Target: the SUEL-type lectin domain of Arabidopsis thaliana beta-galactosidase 13.

Target sequence: DDVHLTANLKCSGTKKISAVEFASFGNPNGTCGNFTLGSCNAPVSKKVVEKYCLGKAECVIPVNKSTFEQDKKDSCPKVEKKLAVQVKCG

Starting antibody Fv, numbered sequentially along each chain: VH: QVQLVQSGAEVKKPGSSVKVSCKASGYTFTDHGISWVRQAPGQGLEYLGIISPYNGNTNYNEKFKGRVTITADKSTSTAYMELSSLRSEDTAVYYCARDNDRDISGPQSLRVWGQGTMVTVSS VL: DVVMTQSPLSLPVTLGQPASISCRSSQSLDDNDGYAPVYWFQQRPGQSPRRLIYEVSDRSSGVPDRFSGSGSGTDFTLKISRVEAEDVGVYYCMQDDVRGPTFGQGTKLEIK

The predicted pose of the binder on its target:
């Protein structure tokens, strides 16, 4: 089977994702409710997550460089990239 | 080399349908969405829609919903766009373009384009 | 839908001179993140479109550095620092927010 790393978000009940409160692909710090940017952040992270998720009850976001960085040179080549996302359901 | 090669030019009468093919090579077909964009003679670019060859999901420009059908055949690495109920204003060059993600819900990159297919609709 | 309005629609330029193309969106594309999903494409005569710029200012691979993009909010600009003969063609901006991609009407760049 072909497996890709993804972040899966889902609102409970009939609610939909109404806002992206935090998004960072890079080395964000903290845990749910207390996320902060690290030294490495793809600047389009929030817009990318918004494209995948706004207005939806659930969304599946690929967690990879091509989705968040496209052709850009990796300015953080020694950083293992991860995605932190916090959304609001409404 | 990533390539998208489209089918040849078509001449159609109003009210008929056209189906344009877009054969992909040089990459894993199911890893990337295929978008369709058209350009009427002397006019600008107009987005039609996108398909994920991975799962068959589509999103269409609302202007064309009901007349456009986009499909993909994994076995031949080919995407298709069919436009029905043709009118003279549908005369255009139709392009396919590759996206950067197999899940078509995300940003569209439109980095690799096919050569275009001229579709002429005239009585 | 987000409408992208380009100006000028026709841009005659002397070889070696700079060129500037403006694109305005009907709604703000810049969020608090400092980036927007704005793209620029070049279409040379008889050819398919070619992506030049993505995410406002990032050049696609192989695009010369005389091409640059800038802008925020509703106002975006493509600049060519020194126009060369090979730059003749039509330039399109595009936005790709949650409402789906839309293109500007195009700017035809010509050598006068």
């Amino acid at each position: 089977d072909d497996v890709h790393l993804t972040a899966n978000l889902k609102c409970s009940g009939t609610k939909k994702i109404s806002a992206v409160e935090f998004a960072s692909f890079g080395n964000p710090n903290g845990t749910c409710g207390n996320f902060t940017l690290g030294s490495c952040n793809a600047p389009v992270s929030k817009k990318v997550v918004e494209k995948y998720c706004l207005g939806k009850a659930e969304c599946v976001i690929p967690v990879n460089k091509s989705t968040f960085e496209q052709d850009k040179k990796d300015s953080c080549p020694k950083v293992e990239k991860k995605l932190a996302v916090q959304v609001k359901c409404g | 080399q990533v390539q998208l090669v489209q089918s040849g030019a078509e001449v159609k009468k109003p009210g008929s349908s056209v189906k344009v093919s877009c054969k992909a090579s040089g990459y894993t077909f199911t890893d990337h969405g295929i978008s369709w964009v058209r350009q009427a003679p002397g006019q600008g670019l107009e987005y039609l829609g996108i398909i994920s060859p991975y799962n068959g999901n589509t999103n269409y420009n609302e202007k064309f919903k009901g007349r456009v059908t986009i499909t993909a055949d994994k076995s031949t690495s080919t995407a298709y766009m069919e436009l029905s109920s043709l009118r003279s204003e549908d005369t255009a060059v139709y392009y396919c373009a590759r996206d950067n993600d197999r899940d078509i819900s995300g940003p569209q990159s439109l980095r690799v384009w096919g050569q275009g297919t001229m579709v002429t609709v005239s009585s | 839908d987000v409408v992208m309005t380009q100006s000028p629609l026709s841009l005659p330029v002397t070889l070696g001179q700079p060129a500037s193309i403006s694109c305005r969106s009907s709604q703000s594309l810049d969020d608090n993140d400092g980036y927007a999903p704005v793209y620029w494409f070049q279409q040379r005569p008889g050819q398919s479109p070619r992506r030049l710029i993505y995410e406002v200012s990032d050049r696609s691979s192989g695009v010369p550095d005389r091409f640059s993009g800038s802008g925020s909010g509703t106002d975006f600009t493509l600049k060519i620092s020194r126009v060369e003969a090979e730059d003749v063609g039509v330039y399109y901006c595009m936005q790709d927010d949650v409402r789906g991609p839309t293109f500007g009407q195009g700017t035809k760049l010509e050598i006068k």

All structures and binding effects here were computed, not measured.

## Candidate 1

In the light S60N variant, the predicted hold on the target was far weaker. This CDR-L2 serine had only grazed target D71, and with asparagine no reliable pose emerged. So faint a contact did not explain the loss. The starting sequence remained the working design.

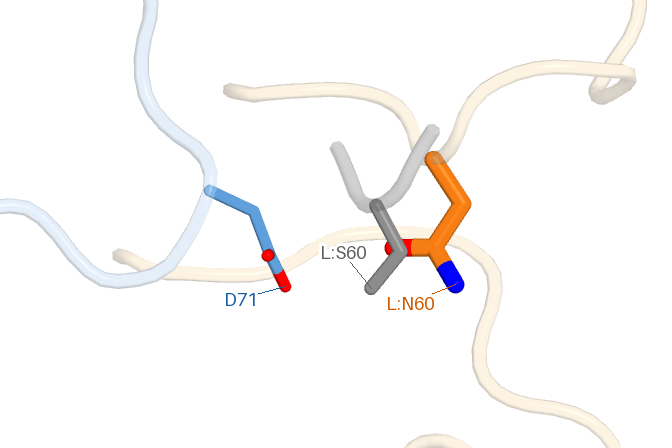
Light S60N beside target D71, with the old side chain gray, the new one orange and the target residue blue. In every panel, a dashed line is a polar contact in that particular model; the text counts only contacts that most of the models share.

## Candidate 2

Heavy P107L with light Y35F/P37L was annotated as strongly affinity-enhancing in the prediction. In CDR-H3, residue 107 kept target V48 and traded K51 and Y52 for Q70. In CDR-L1, F35 stayed against target P43 and V44, while L37 packed against V44 and K47, where proline had only brushed K47. The leucines' longer nonpolar side chains may have filled the interface better, though no mutation was tested alone here. All three entered the working design.

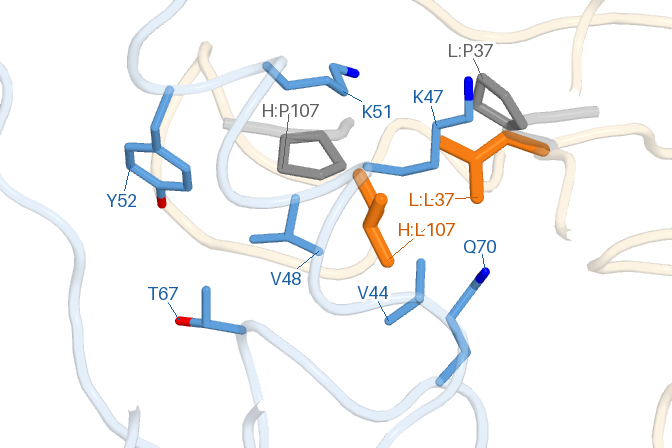
Heavy P107L and light P37L among target V44, K47, V48, K51, Y52 and Q70.

## Candidate 3

Light D31Y/F35L/Y54L was modeled and appeared to leave binding about the same. Residue 31 exchanged its salt bridge to target K46 for packing against K47 and a hydrogen bond to E50. Light L35 added a backbone hydrogen bond with target P43, and framework residue 54 kept target Q70 while shifting from D71 to K72. Gains and losses may have cancelled, and none of the mutations was kept.

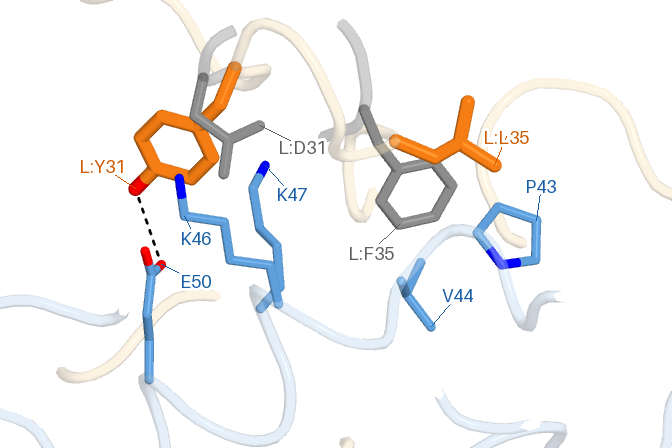
Light D31Y/F35L with target P43, V44, K46, K47 and E50.

## Candidate 4

All told, the light Y54K variant was predicted to bind more weakly. Lysine still lay against target Q70 and D71, but brought a positive charge near target K73. Repulsion, perhaps with the loss of the ring's broad surface, was the likely cost. Tyrosine stayed.

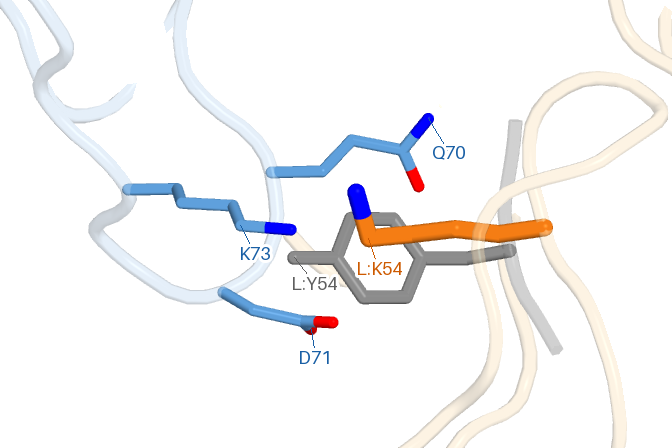
Light Y54K with target Q70, D71 and K73.

## Candidate 5

For light N32S, the computed binding verdict was neutral. The CDR-L1 asparagine had no consistent partner in this model, whereas serine hydrogen-bonded to target K46. Such a bond may do little more than replace one to water. The mutation was not kept.

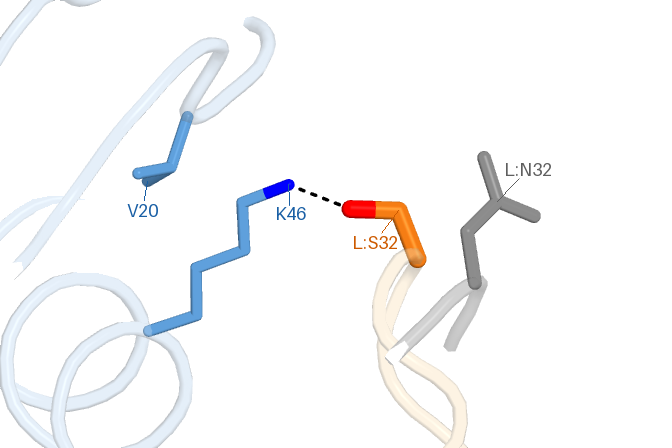
Light N32S with target V20 and K46.

## Candidate 6

Variant light D96E behaved in the model as a slightly improved binder. Both acids at this CDR-L3 position packed against target K51 and formed a salt bridge with it. Hydrogen bonds also appeared from heavy Q108 to target K51 and from heavy S109 to target Q70. Glutamate's extra methylene may have eased the geometry around the lysine. D96E joined the working design.

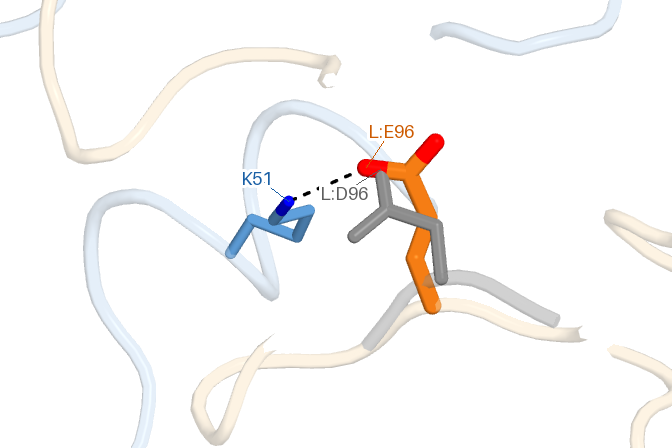
Light D96E with target K51.

## Candidate 7

With heavy D103Y/S105I and light L29E, the modeled hold on the target was much weaker. Heavy residue 103 left target Y52 for P62, heavy residue 105 lost its hydrogen bond to target K56, and heavy D101 lost its bond to target Y52. Light residue 29 kept its backbone bond to target K47. Disturbing CDR-H3 around Y52 was a plausible cause, but no single mutation could be blamed. All were dropped.

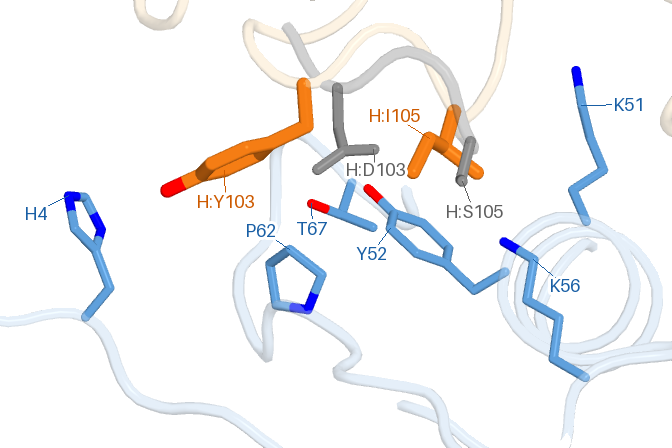
Heavy D103Y/S105I near target K51, Y52, K56 and P62.

## Candidate 8

The computed annotation for heavy G106E with light N32W/L37Y was severely affinity-reducing. Previously, the heavy G106 backbone had bonded to target K51, light N32 had bonded to target K46, and light L37 had rested on target K47. The variant could not be placed confidently, so crowding by three larger side chains was only a guess. The working design stood.

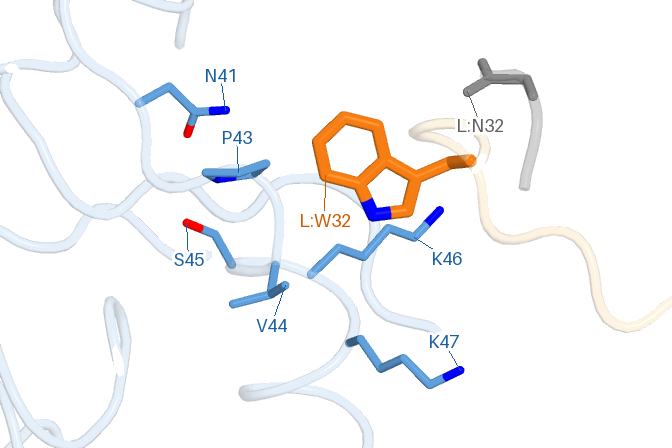
Light N32W near target P43, V44, K46 and K47, with the old binder laid onto the new pose.

## Candidate 9

When modeled, heavy R102H appeared to leave binding essentially unaffected. The CDR-H3 arginine had hydrogen-bonded to target H4, while histidine merely skimmed target P62. That bond therefore seemed dispensable, though arginine was retained.

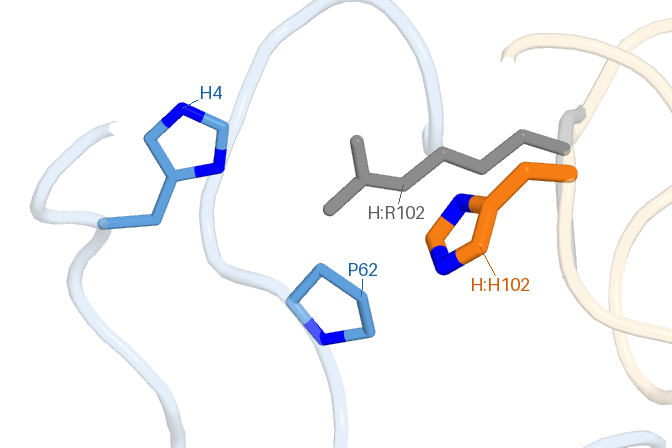
Heavy R102H with target H4 and P62.

## Candidate 10

Overall, the light V98Y variant was predicted to bind much as the working design did. The CDR-L3 valine had packed against target K51, which tyrosine hardly reached. A new salt bridge from light D33 to target K46 may have compensated. Valine stayed.

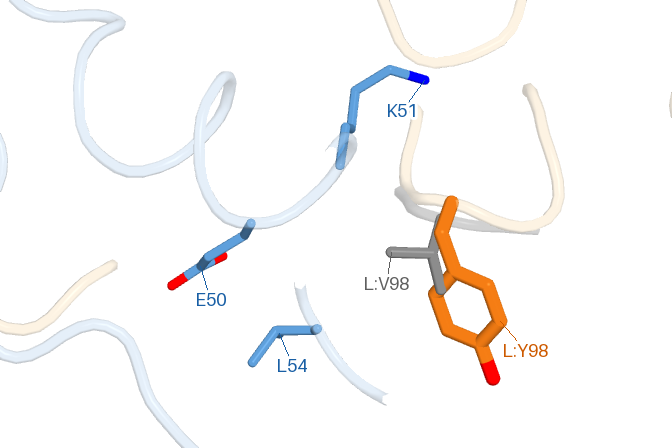
Light V98Y with target E50, K51 and L54.

## Candidate 11

Looking at light E55Q, the predicted verdict was unfavorable. Glutamine preserved this CDR-L2 residue's hydrogen bond to target Q70, but lost the salt bridge to K73 and the packing against V44. Since the two side chains are nearly the same size, the missing charge probably mattered. Glutamate was kept.

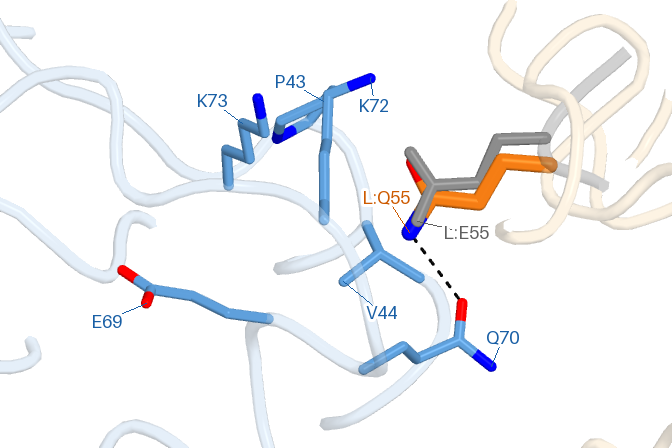
Light E55Q near target V44, Q70, K72 and K73.

## Candidate 12

Variant heavy Q108V behaved as a compromised binder in the prediction. The CDR-H3 glutamine had hydrogen-bonded to target K51, which valine's short nonpolar side chain could not do. The heavy G106 backbone lost its bond to K51 too, suggesting that the branched residue had also shifted the loop. The mutation was discarded.

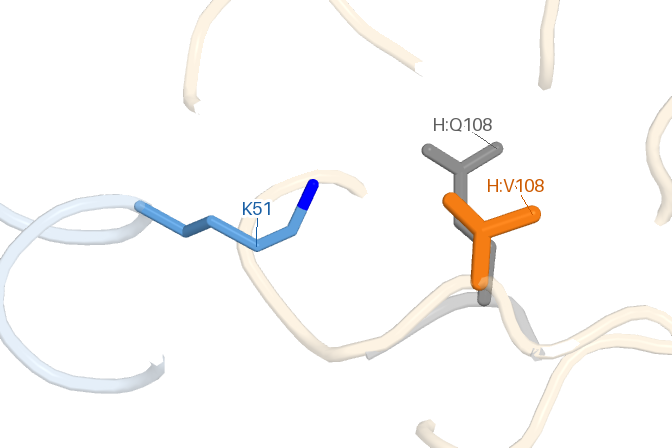
Heavy Q108V with target K51.

## Candidate 13

In the light D58E variant, the computed hold on the target was about unchanged. Either acid at this CDR-L2 position formed a salt bridge with target K73, so side-chain length seemed to matter little. Aspartate remained.

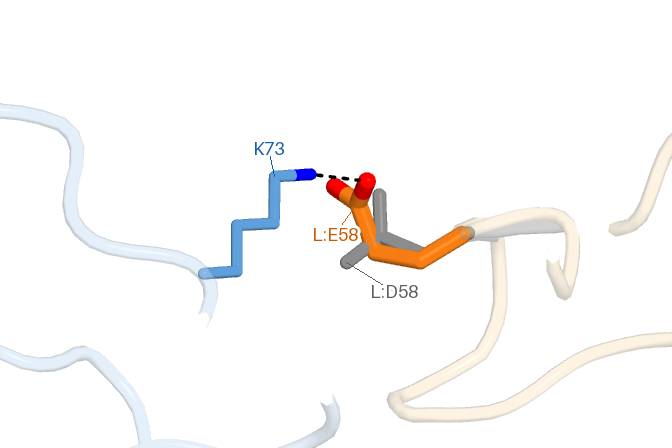
Light D58E with target K73.

## Candidate 14

Light Y39Q was predicted to be affinity-reducing. The CDR-L1 tyrosine had hydrogen-bonded to target Q70, whereas glutamine made only glancing contact, probably for lack of reach. Heavy N100 also lost its packing against target Q70. The working design kept tyrosine.

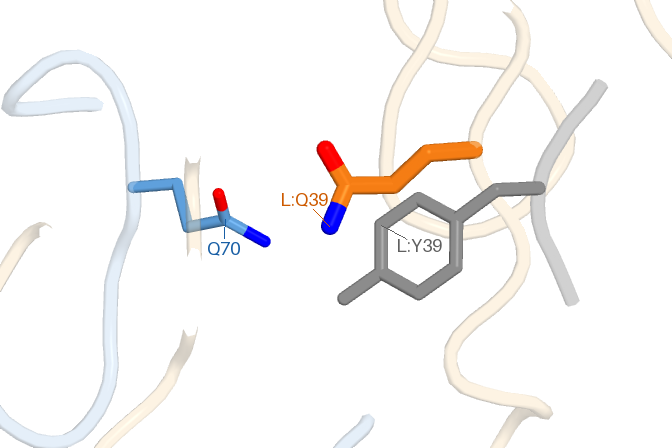
Light Y39Q with target Q70.

## Candidate 15

The mutation modeled here was light F35Y, and it appeared to enhance binding. Phenylalanine had contacted target P43, V44 and K47, and tyrosine contacted only P43. Meanwhile, light L37 gained packing against target V44, light D31 a salt bridge to target K46, and light Y54 a bond to the target K72 backbone. Other contacts were lost, so a better overall seating was only a tentative explanation.

F35Y was carried forward. Because it restored the starting residue, the gain in candidate 2 probably came from one or both leucines.

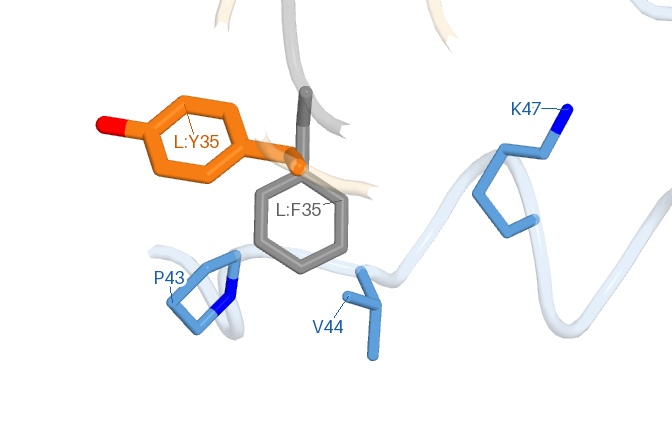
Light F35Y with target P43, V44 and K47.

## Candidate 16

Taken together, heavy N100E/G106V and light D30Y gave far weaker predicted binding. Heavy N100 had lightly touched target S66 and E69 through D71, light D30 had brushed target K47, and the heavy G106 backbone had bonded to target K51. No dependable pose remained to inspect. As in candidate 8, glycine was replaced, hinting that the loop needed its small size or backbone freedom. Nothing was adopted.

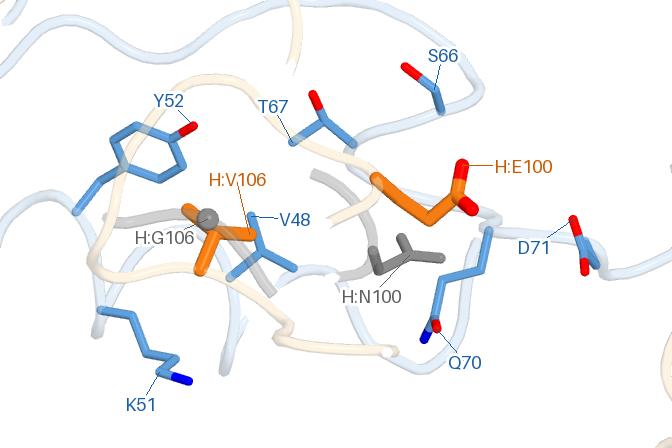
Heavy N100E/G106V near target K51, Y52, S66, Q70 and D71.

## The resulting design

The best design was candidate 15, which carried heavy P107L and light P37L/D96E and was predicted to bind far better than the start.

Final sequence: VH: QVQLVQSGAEVKKPGSSVKVSCKASGYTFTDHGISWVRQAPGQGLEYLGIISPYNGNTNYNEKFKGRVTITADKSTSTAYMELSSLRSEDTAVYYCARDNDRDISGLQSLRVWGQGTMVTVSS VL: DVVMTQSPLSLPVTLGQPASISCRSSQSLDDNDGYALVYWFQQRPGQSPRRLIYEVSDRSSGVPDRFSGSGSGTDFTLKISRVEAEDVGVYYCMQEDVRGPTFGQGTKLEIK

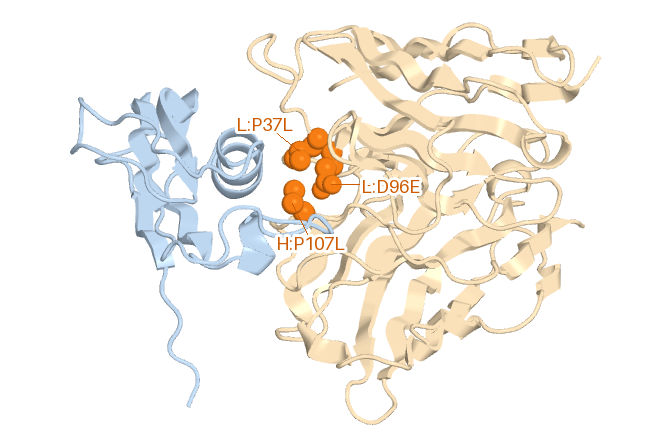
The whole final complex, with the target pale blue, the binder pale orange, and heavy P107L and light P37L/D96E as orange spheres.

## What this target wants

The predictions favored charge complementarity across a lysine-rich face. Light D31 paired with target K46, light E96 with K51, and light E55 and D58 with K72 (K73 in some earlier models). Glutamate had a slight edge at light 96, while either acid served at light 58. Target D71 was met by heavy R111 and light R51, neither of which was varied.

They also favored leucines at heavy 107 and light 37, introduced together, over target V48 and V44. Tyrosine suited light 35 against target P43, light 39 for its bond to Q70, and light 54 along Q70 through K72. In CDR-H3, polar heavy D101, D103 and S105 surrounded target Y52, while heavy G106 and Q108 bonded to target K51.

The predictions argued against neutralizing light E55, placing lysine at light 54, shortening light Y39 or heavy Q108, and, for unexplained reasons, light S60N. Bulkier residues at heavy 103, 105 and 106 also looked risky, although they were tried only in combinations.